Antibody variants against Buchnera aphidicola dUTPase

The target is deoxyuridine 5'-triphosphate nucleotidohydrolase from Buchnera aphidicola.

Target sequence: MCKKSIINLKILDIHRYSIFPLFLHRIHGVVGLYLRTCLNKEILCISPNCSKLLSTGISLRGFDIVPSDIQYLLLPRSGLGYTKNIVFGNFIEHIKTLYEGELKLSIWNRGKLNFYLNPGEIIAHLVFISYLNIKVNFIF

Starting Fv, numbered sequentially along each chain: VH: EVQLVESGGGLIQPGGSLRLSCAASGLTSGNVGWSWVRQAPGKGLEWVSVLYELGDAFYAGSVKGRFTISRDNSKNTLYLQMNSLRAEDTAVYYCARISTSTLSIVWGQGTTVTVSS VL: DIQMTQSPSSLSASVGDRVTITCRASQSILSFLNWYQQKPGKAPKLLIYAASSLQSGVPSRFSGSGSGTDFTLTISSLQPEDFATYYCQQNNTQQIPTFGPGTKVDIK

Computed backbone of the complex, before any changes:
């Protein structure tokens, strides 16, 4: 039986997402959610060698049970690491019913130039995946 | 401030094609979404198409398969390619752009498309 | 596409009247509902976003309420400049935005 797993996302910043779209995307059958940050109206500047913990206005935890075989990947927007020297401090987490609160993006500017974010800019995406059920045998 | 100027409207026969342009000027950073909205004579507003900042495009069911939204970043211009035009496509076509600095929509003055035999 | 309906399609009212306009979505749009005002020959003006949040520069006599599928715009004391057509608009980011058919508010 082909059933879809359901993940409930709570929108904490209704003002942001009443104007800025909250996109789902599908890449090779994998469902992802683009993550926005810098939820104030002002441009954010992250100086060289500084770290910031950025709000997304989204919470992963709902009231419903999340299937234990689902995992999420936090992936940066293409080019951030290479062209802007941005490192993410949180990128792979196992989705469980224990996760609570707002999803935050931990980023570090390891470059020599200021990094600027426009209000509501997409800088990451959250991808949902399932495990393969694999048995490993060792042979000699 | 962002200013939008539409062009490319005109009179066309049913089944014809037309390409609308919307040139943006002024402070254009922070674009989240860029859209075509139309208003037929004496009628309400209809969202025709939207192109979001990562390239995802959406279309009203009435134009899907016939219209294509696109942009040229080097010219800061939004396009609407309209094919297989029908009488019901007759409207004023507005360009609309979501501004991150004001959390509002900036509108152009519109360009008129008339589809008749 | 999410279908939006509005009621009434038109109404006549006097200055000082309390005016209520309703909007219904064909499926839940949570609180992603905007209200616009449009006067003849002019672009629409955003009044309310997120169902109930007042846009900067909009008079406090305007208010919005509702969530899910049913929404209401209220003008507590109608002013001469409020005679216009009012549109609701869903902004559920899974689909193209759609407008309601509009409600014309005329002087009685």
């Amino acid at each position: 039986m082909c059933k879809k797993s359901i993940i409930n996302l709570k929108i904490l910043d209704i003002h942001r997402y009443s104007i800025f779209p909250l996109f789902l995307h599908r890449i090779h059958g994998v469902v992802g959610l683009y993550l926005r940050t810098c939820l104030n109206k002002e441009i954010l500047c992250i100086s060289p060698n500084c770290s910031k913990l950025l709000s997304t206005g989204i919470s992963l935890r709902g009231f419903d049970i999340v299937p234990s075989d689902i995992q999420y990947l936090l992936l940066p927007r293409s080019g951030l690491g290479y062209t802007k020297n941005i490192v993410f401090g949180n990128f792979i987490e196992h989705i469980k019913t224990l996760y609570e609160g707002e999803l935050k993006l931990s980023i570090w500017n390891r470059g020599k130039l200021n990094f600027y974010l426009n209000p509501g800019e997409i800088i990451a995406h959250l991808v949902f995946i399932s495990y393969l059920n694999i048995k490993v045998n060792f042979i000699f | 401030e962002v200013q939008l100027v539409e062009s490319g409207g005109g009179l066309i026969q049913p089944g014809g094609s037309l390409r609308l342009s919307c040139a943006a000027s002024g402070l254009t950073s922070g674009n989240v979404g860029w859209s075509w909205v139309r208003q037929a004579p004496g009628k309400g507003l209809e969202w025709v198409s939207v192109l979001y900042e990562l390239g995802d495009a959406f279309y009203a069911g009435s134009v899907k398969g016939r219209f294509t939204i696109s942009r040229d970043n080097s010219k800061n211009t939004l396009y609407l390619q309209m094919n297989s035009l029908r009488a019901e496509d007759t409207a004023v076509y507005y360009c609309a752009r979501i501004s991150t600095s004001t959390l509002s929509i900036v509108w152009g003055q519109g360009t008129t498309v008339t589809v008749s035999s | 596409d999410i279908q939006m309906t509005q009621s009434p399609s038109s109404l006549s009212a006097s200055v000082g009247d309390r005016v209520t306009i309703t909007c219904r979505a064909s499926q839940s749009i949570l609180s992603f509902l905007n209200w616009y005002q449009q006067k003849p020959g002019k672009a629409p003006k955003l009044l309310i976003y997120a169902a109930s949040s007042l846009q900067s520069g909009v008079p406090s006599r305007f208010s919005g309420s509702g969530s899910g599928t049913d929404f209401t715009l209220t003008i507590s004391s109608l002013q001469p400049e409020d005679f216009a057509t009012y549109y609701c608009q869903q902004n559920n980011t899974q689909q193209i935005p759609t407008f309601g058919p509009g409600t014309k508010v005329d002087i009685k």

All structures and binding effects here are computed, not measured.

Under heavy Y52N and T100I, predicted affinity for the target goes up. Heavy 52 trades target P21 and F23 for F20. Heavy I100 keeps the threonine's contact with target F20, adds R36 and G120, and hydrogen-bonds to R16 through its backbone. Isoleucine's larger nonpolar surface may fill this site better, though either change could be responsible. This variant becomes the incumbent.

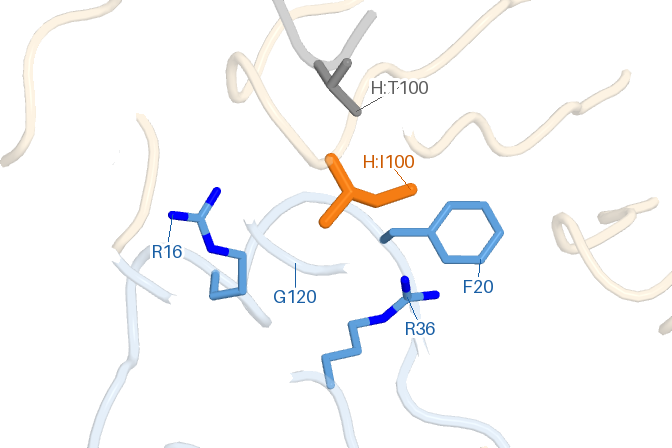
Heavy T100I with target R16, F20, R36 and G120, the old binder overlaid on the new pose (old side chain gray, new orange, target blue). In every panel, a dashed line is a polar contact in that particular model; the discussion ignores those that don't recur across predictions.

For the heavy E53S and L103Y variant, the modelled strength of binding shrinks sharply. No reliable bound structure emerges. Serine cannot replace the salt bridge from heavy E53 to target R36, and tyrosine may crowd the target helix that heavy L103 only grazes. The incumbent stays.

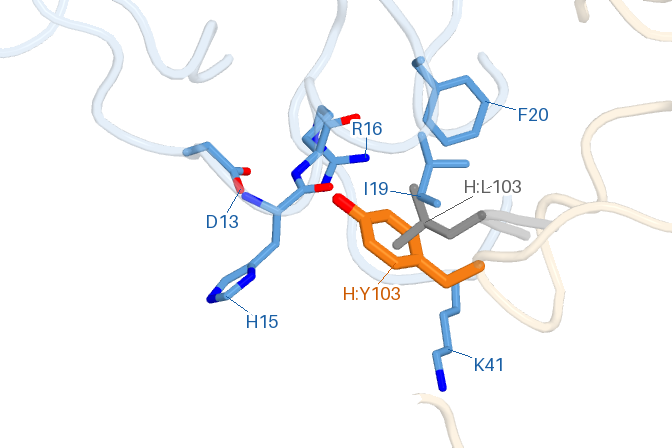
Heavy L103Y with target H15, R16, I19 and F20.

If the binder is given heavy E53V with light N91A and P97F, it is predicted to bind far worse. Its placement is again uncertain. The changes remove the charge paired with target R36, strip a polar group beside the S18 backbone, and add bulk at P21. Both variants lacking heavy E53 fare badly, which suggests, without isolating it, that the salt bridge matters.

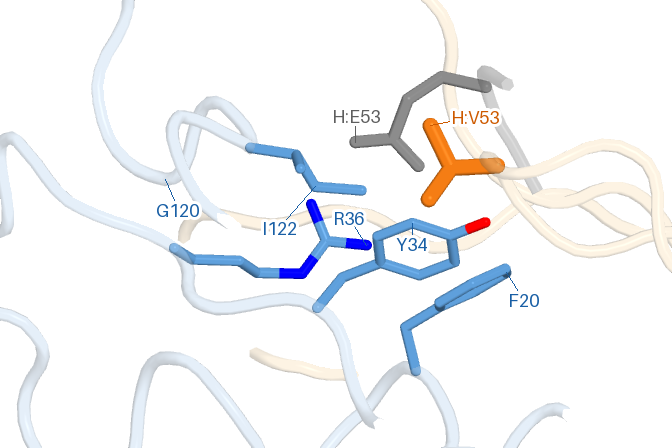
Heavy E53V, overlaid on the earlier pose, with target Y34, R36 and I122.

As a result of heavy N52Y and F58Y, computed affinity decreases. The restored heavy Y52 touches target F20 and F23 and hydrogen-bonds to the P21 backbone, while heavy 58 stays against F23. These contacts look no poorer and do not explain the decline.

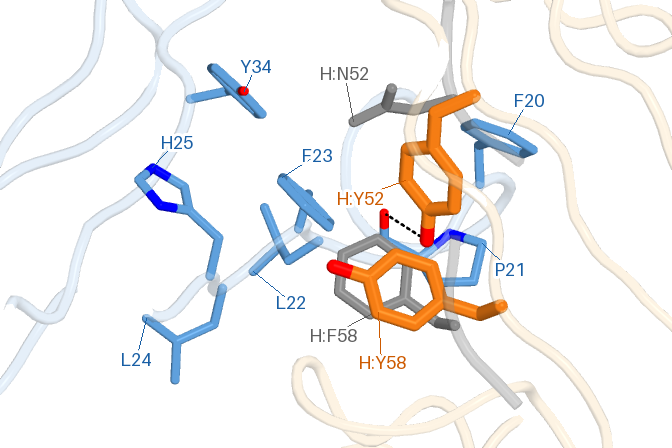
Heavy N52Y and F58Y with target F20, P21 and F23.

Once heavy N31E is in the sequence, affinity is expected to be higher. Heavy N31 hydrogen-bonds to the backbone of target P119 and G120 and touches E121, whereas glutamate finds no lasting partner. The binder shifts: heavy F58 reaches target L24 and H25, and heavy L103 reaches R16, while heavy I100 leaves F20 and light Q94 loosens from L24. Any benefit may come indirectly from this repositioning. This is the new incumbent.

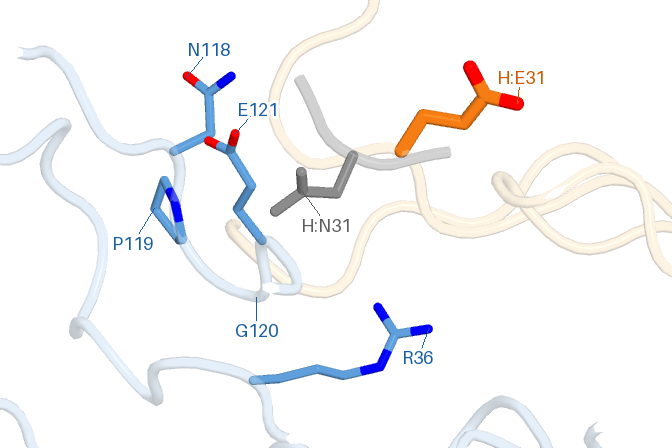
Heavy N31E with target P119, G120 and E121.

Under light N34L, N91I and P97N, predicted affinity goes down. Light N34 and N91 both hydrogen-bond to the target backbone at S18, and N91 also at F20. In a shifted pose, light I91 lies along target S18 to P21, light L34 only grazes S18, and light N97 stays on P21. Nonpolar contact seems a poor substitute where the backbone offers polar groups.

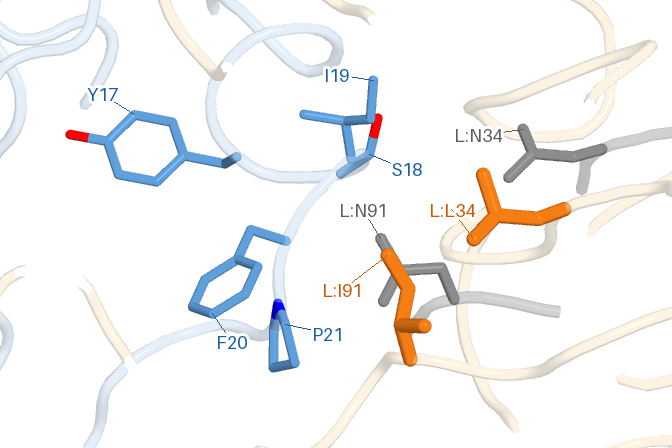
Light N91I and N34L with target S18, I19, F20 and P21.

For the light Q94N variant, the computed strength of binding shrinks. The shorter amide rests on target L24, which glutamine only brushes, but the binder moves, separating heavy F58 from L24 and light Y49 from I19. The local gain apparently costs more elsewhere.

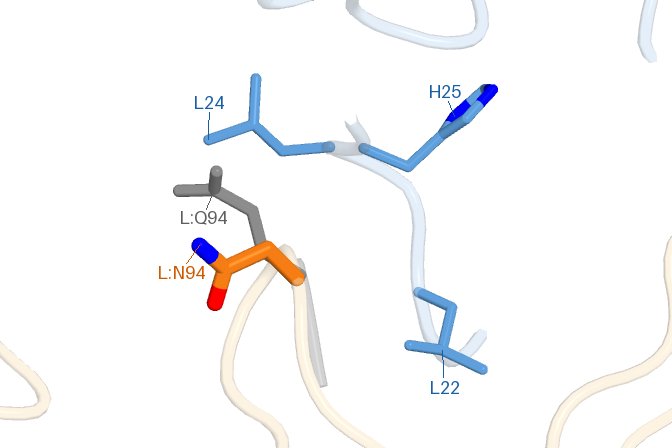
Light Q94N with target L22, L24 and H25, the old binder overlaid on the new pose.

If the binder is given light Q95S, it is expected to bind worse. Glutamine skims target P21 and L24, and serine skims L22. The pose shifts, and despite new heavy-chain contacts with target L22 and Y34, heavy F58 again loses L24 and light Y49 loses I19. Light Q95 may matter by shaping its loop.

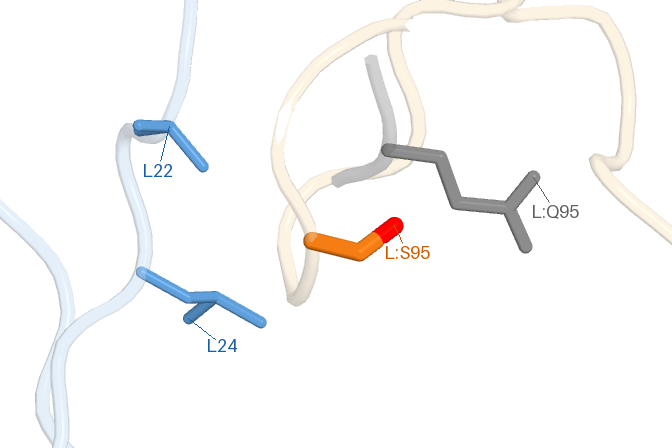
Light Q95S with target L22 and L24.

As a result of heavy L51A and S99K with light N34S, modelled affinity decreases. Neither heavy position engages the target much, before or after. Light S34 loses the hydrogen bond to the target S18 backbone, perhaps because serine is too short. Heavy F58 also leaves target L24 and H25, so the cause may be shared.

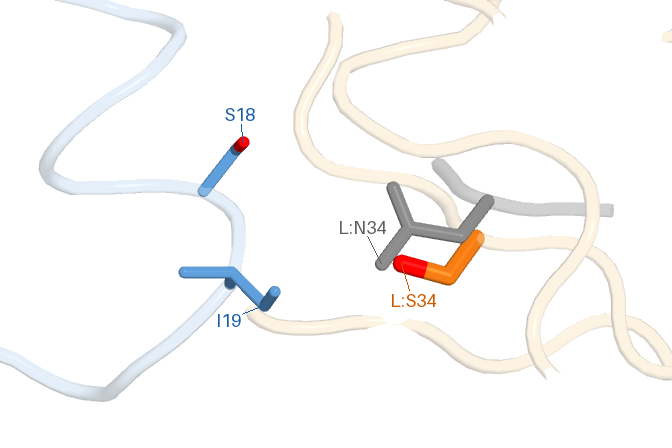
Light N34S with target S18 and I19.

Once heavy F58R and light N34H and I96E are in the sequence, predicted affinity is higher. Heavy 58 moves from target L24, H25 and R26 to F23, whose ring can suit arginine's long chain and flat end. Light H34 preserves the bond to the S18 backbone, and light E96 has no stable contact. Heavy N52 and I100 regain target F20, and heavy D56 meets Y34. The effects cannot be separated, and all three changes enter the incumbent.

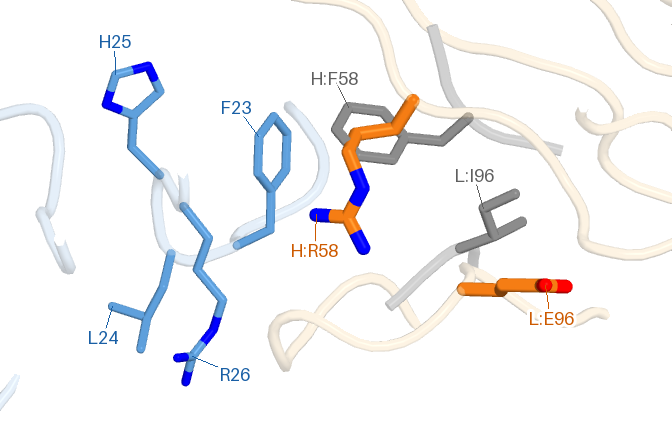
Heavy F58R and light I96E with target F23, L24, H25 and R26.

Under light L30R and Y49H, computed affinity goes down. Light 30 remains marginal beside target I11. Light H49, in the framework, gains a hydrogen bond to target H15 but loses I19, while light S53 loses its own bond to H15. Tyrosine probably spans these helix residues better.

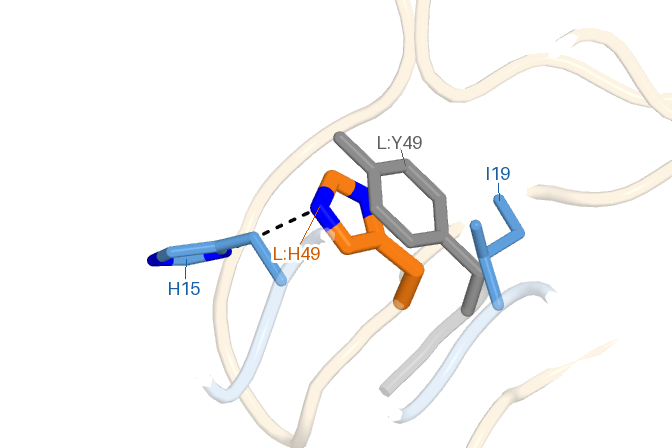
Light Y49H with target H15 and I19.

For the variant with heavy I100E and light N91I and Q94N, the predicted strength of binding shrinks greatly. Heavy E100 keeps target F20 but moves from R16, R36 and G120 to N118 and P119, forming no salt bridge with either arginine. In the shifted pose, light 91 and 94 lose their backbone pairing with target L22, and 91 its bonds to S18 and I19. Both chains appear to lose anchors.

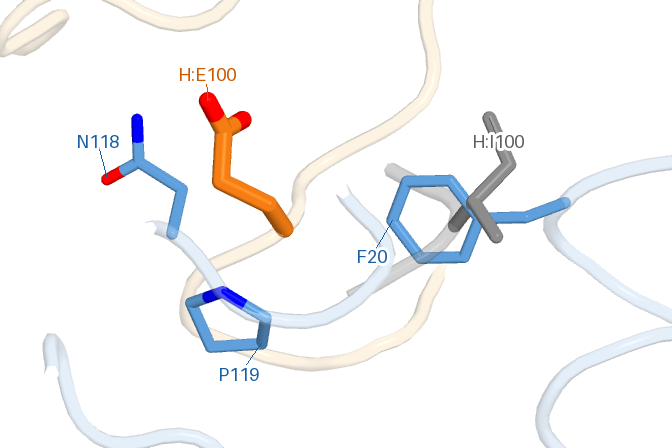
Heavy I100E with target F20, N118 and P119, the old binder overlaid on the new pose.

If the binder is given heavy G33Q with light Y49W and T93K, it is expected to bind much worse. Light W49 retains target H15 and I19, and light K93 meets L22. Heavy Q33 now lies against F20, while heavy V50 and N52 lose that ring. A side chain in place of glycine may displace these neighbors, though it is not tested alone.

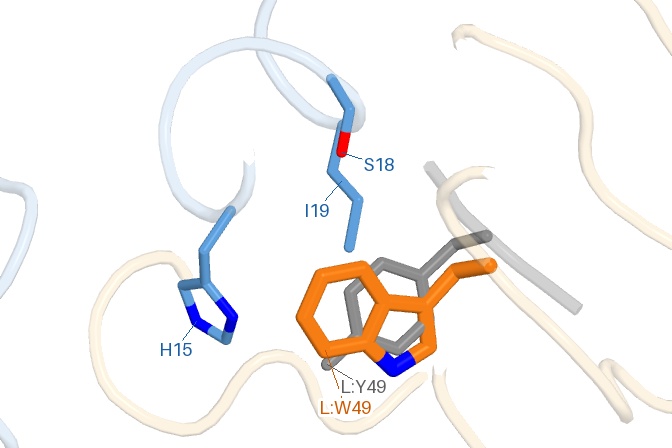
Light Y49W with target H15, S18 and I19.

As a result of heavy N52Y and R58F with light H34N, modelled affinity decreases steeply. All three restore starting residues. Heavy Y52 swaps target F20 for R36 and a bond to the P21 backbone, heavy F58 adds Y34 and I122, and light N34 still bonds to S18. Heavy I100 loses target G120 and heavy S101 loses R16, but the contacts only partly explain so large a drop.

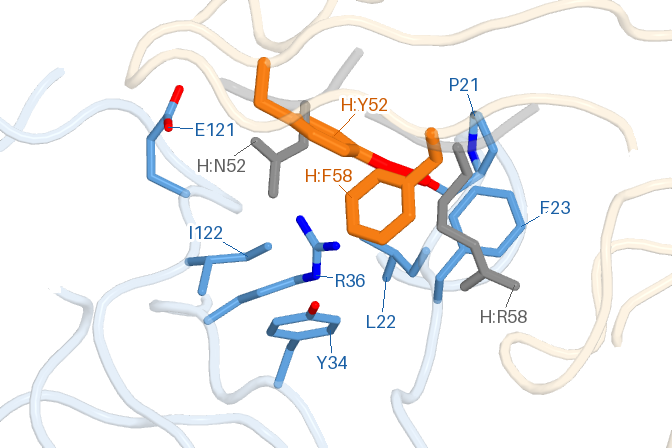
Heavy N52Y and R58F with target P21, F23, Y34 and R36, the old binder overlaid on the new pose.

Once heavy I100T and light H34N and Q94G are in the sequence, computed affinity is much lower. Heavy T100 bonds to the target G120 backbone but loses R16, and light N34 slips from S18. Light G94 gives up target L24 and the backbone pairing with L22, possibly because glycine loosens the loop.

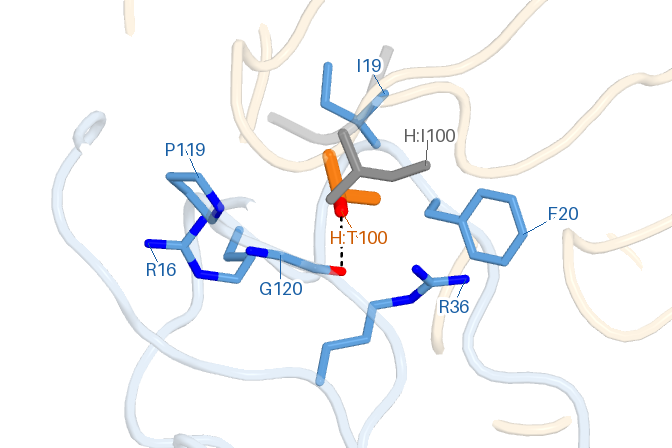
Heavy I100T with target R16, F20, R36 and G120.

Under heavy I98A and light Q94N, predicted affinity goes far down. Heavy I98 covers target I19 and F20, whereas alanine scarcely reaches I19 and probably leaves a hydrophobic gap. Light N94, already unfavorable alone, loses the backbone bond with target L22.

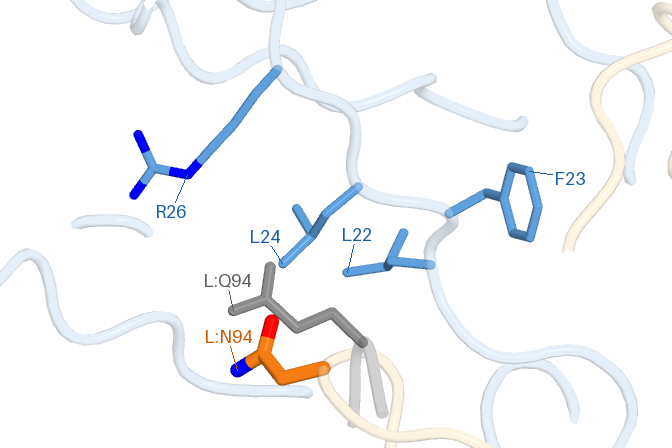
Light Q94N with target L22, F23 and L24.

For the variant with heavy R58E and light T93W and P97L, the modelled strength of binding shrinks. Heavy E58 still touches target F23, light L97 still touches P21, and light W93 sits more fully on L22. The contacts offer no clear cause, although glutamate may suit an aromatic neighbor less than arginine does.

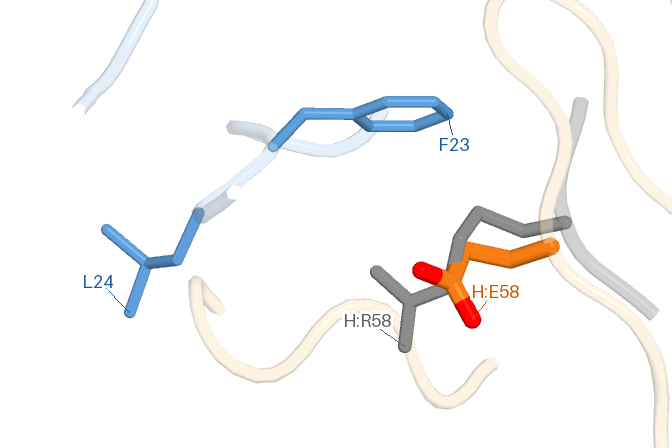
Heavy R58E with target F23 and L24.

The best design is the incumbent carrying heavy N31E, Y52N, F58R and T100I with light N34H and I96E. It is predicted to bind far better than the start, with moderate confidence in the modelled interface.

Final sequence: VH: EVQLVESGGGLIQPGGSLRLSCAASGLTSGEVGWSWVRQAPGKGLEWVSVLNELGDARYAGSVKGRFTISRDNSKNTLYLQMNSLRAEDTAVYYCARISISTLSIVWGQGTTVTVSS VL: DIQMTQSPSSLSASVGDRVTITCRASQSILSFLHWYQQKPGKAPKLLIYAASSLQSGVPSRFSGSGSGTDFTLTISSLQPEDFATYYCQQNNTQQEPTFGPGTKVDIK

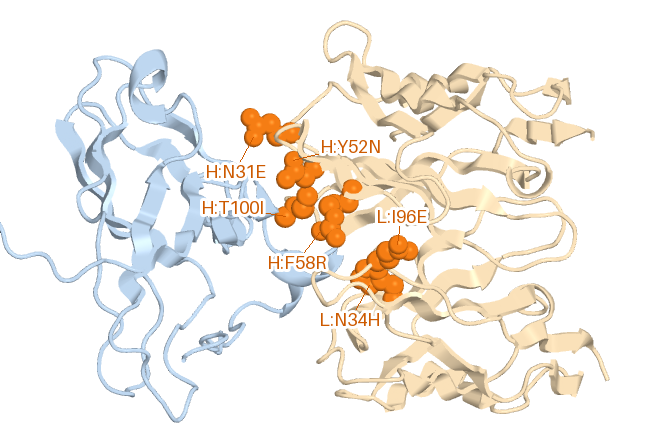
The final complex, with the target pale blue, the binder pale orange and side chains that differ from the start as orange spheres.

The predictions favor nonpolar cover for target I19, F20 and P21, supplied by heavy V50, I98 and I100 and light P97, with tyrosine at light 49 spanning target H15 and I19. They also favor hydrogen bonds to the target backbone between S18 and L22, from histidine at light 34, asparagine at light 91 and the backbone of light Q94. Heavy E53 pairs with target R36, and in the final model heavy E31 pairs with R77, despite lying near the like-charged E121. Heavy N52 beside target F20 and heavy R58 beside F23 complete the preferred set.

The predictions disfavor shortening light Q94 or Q95, each tested alone. Less certainly, since these changes come in combinations, they disfavor removing the acid at heavy 53, putting aliphatic residues at light 34 or 91, shrinking heavy 98, making heavy 100 polar, and adding bulk at heavy 33 or 52.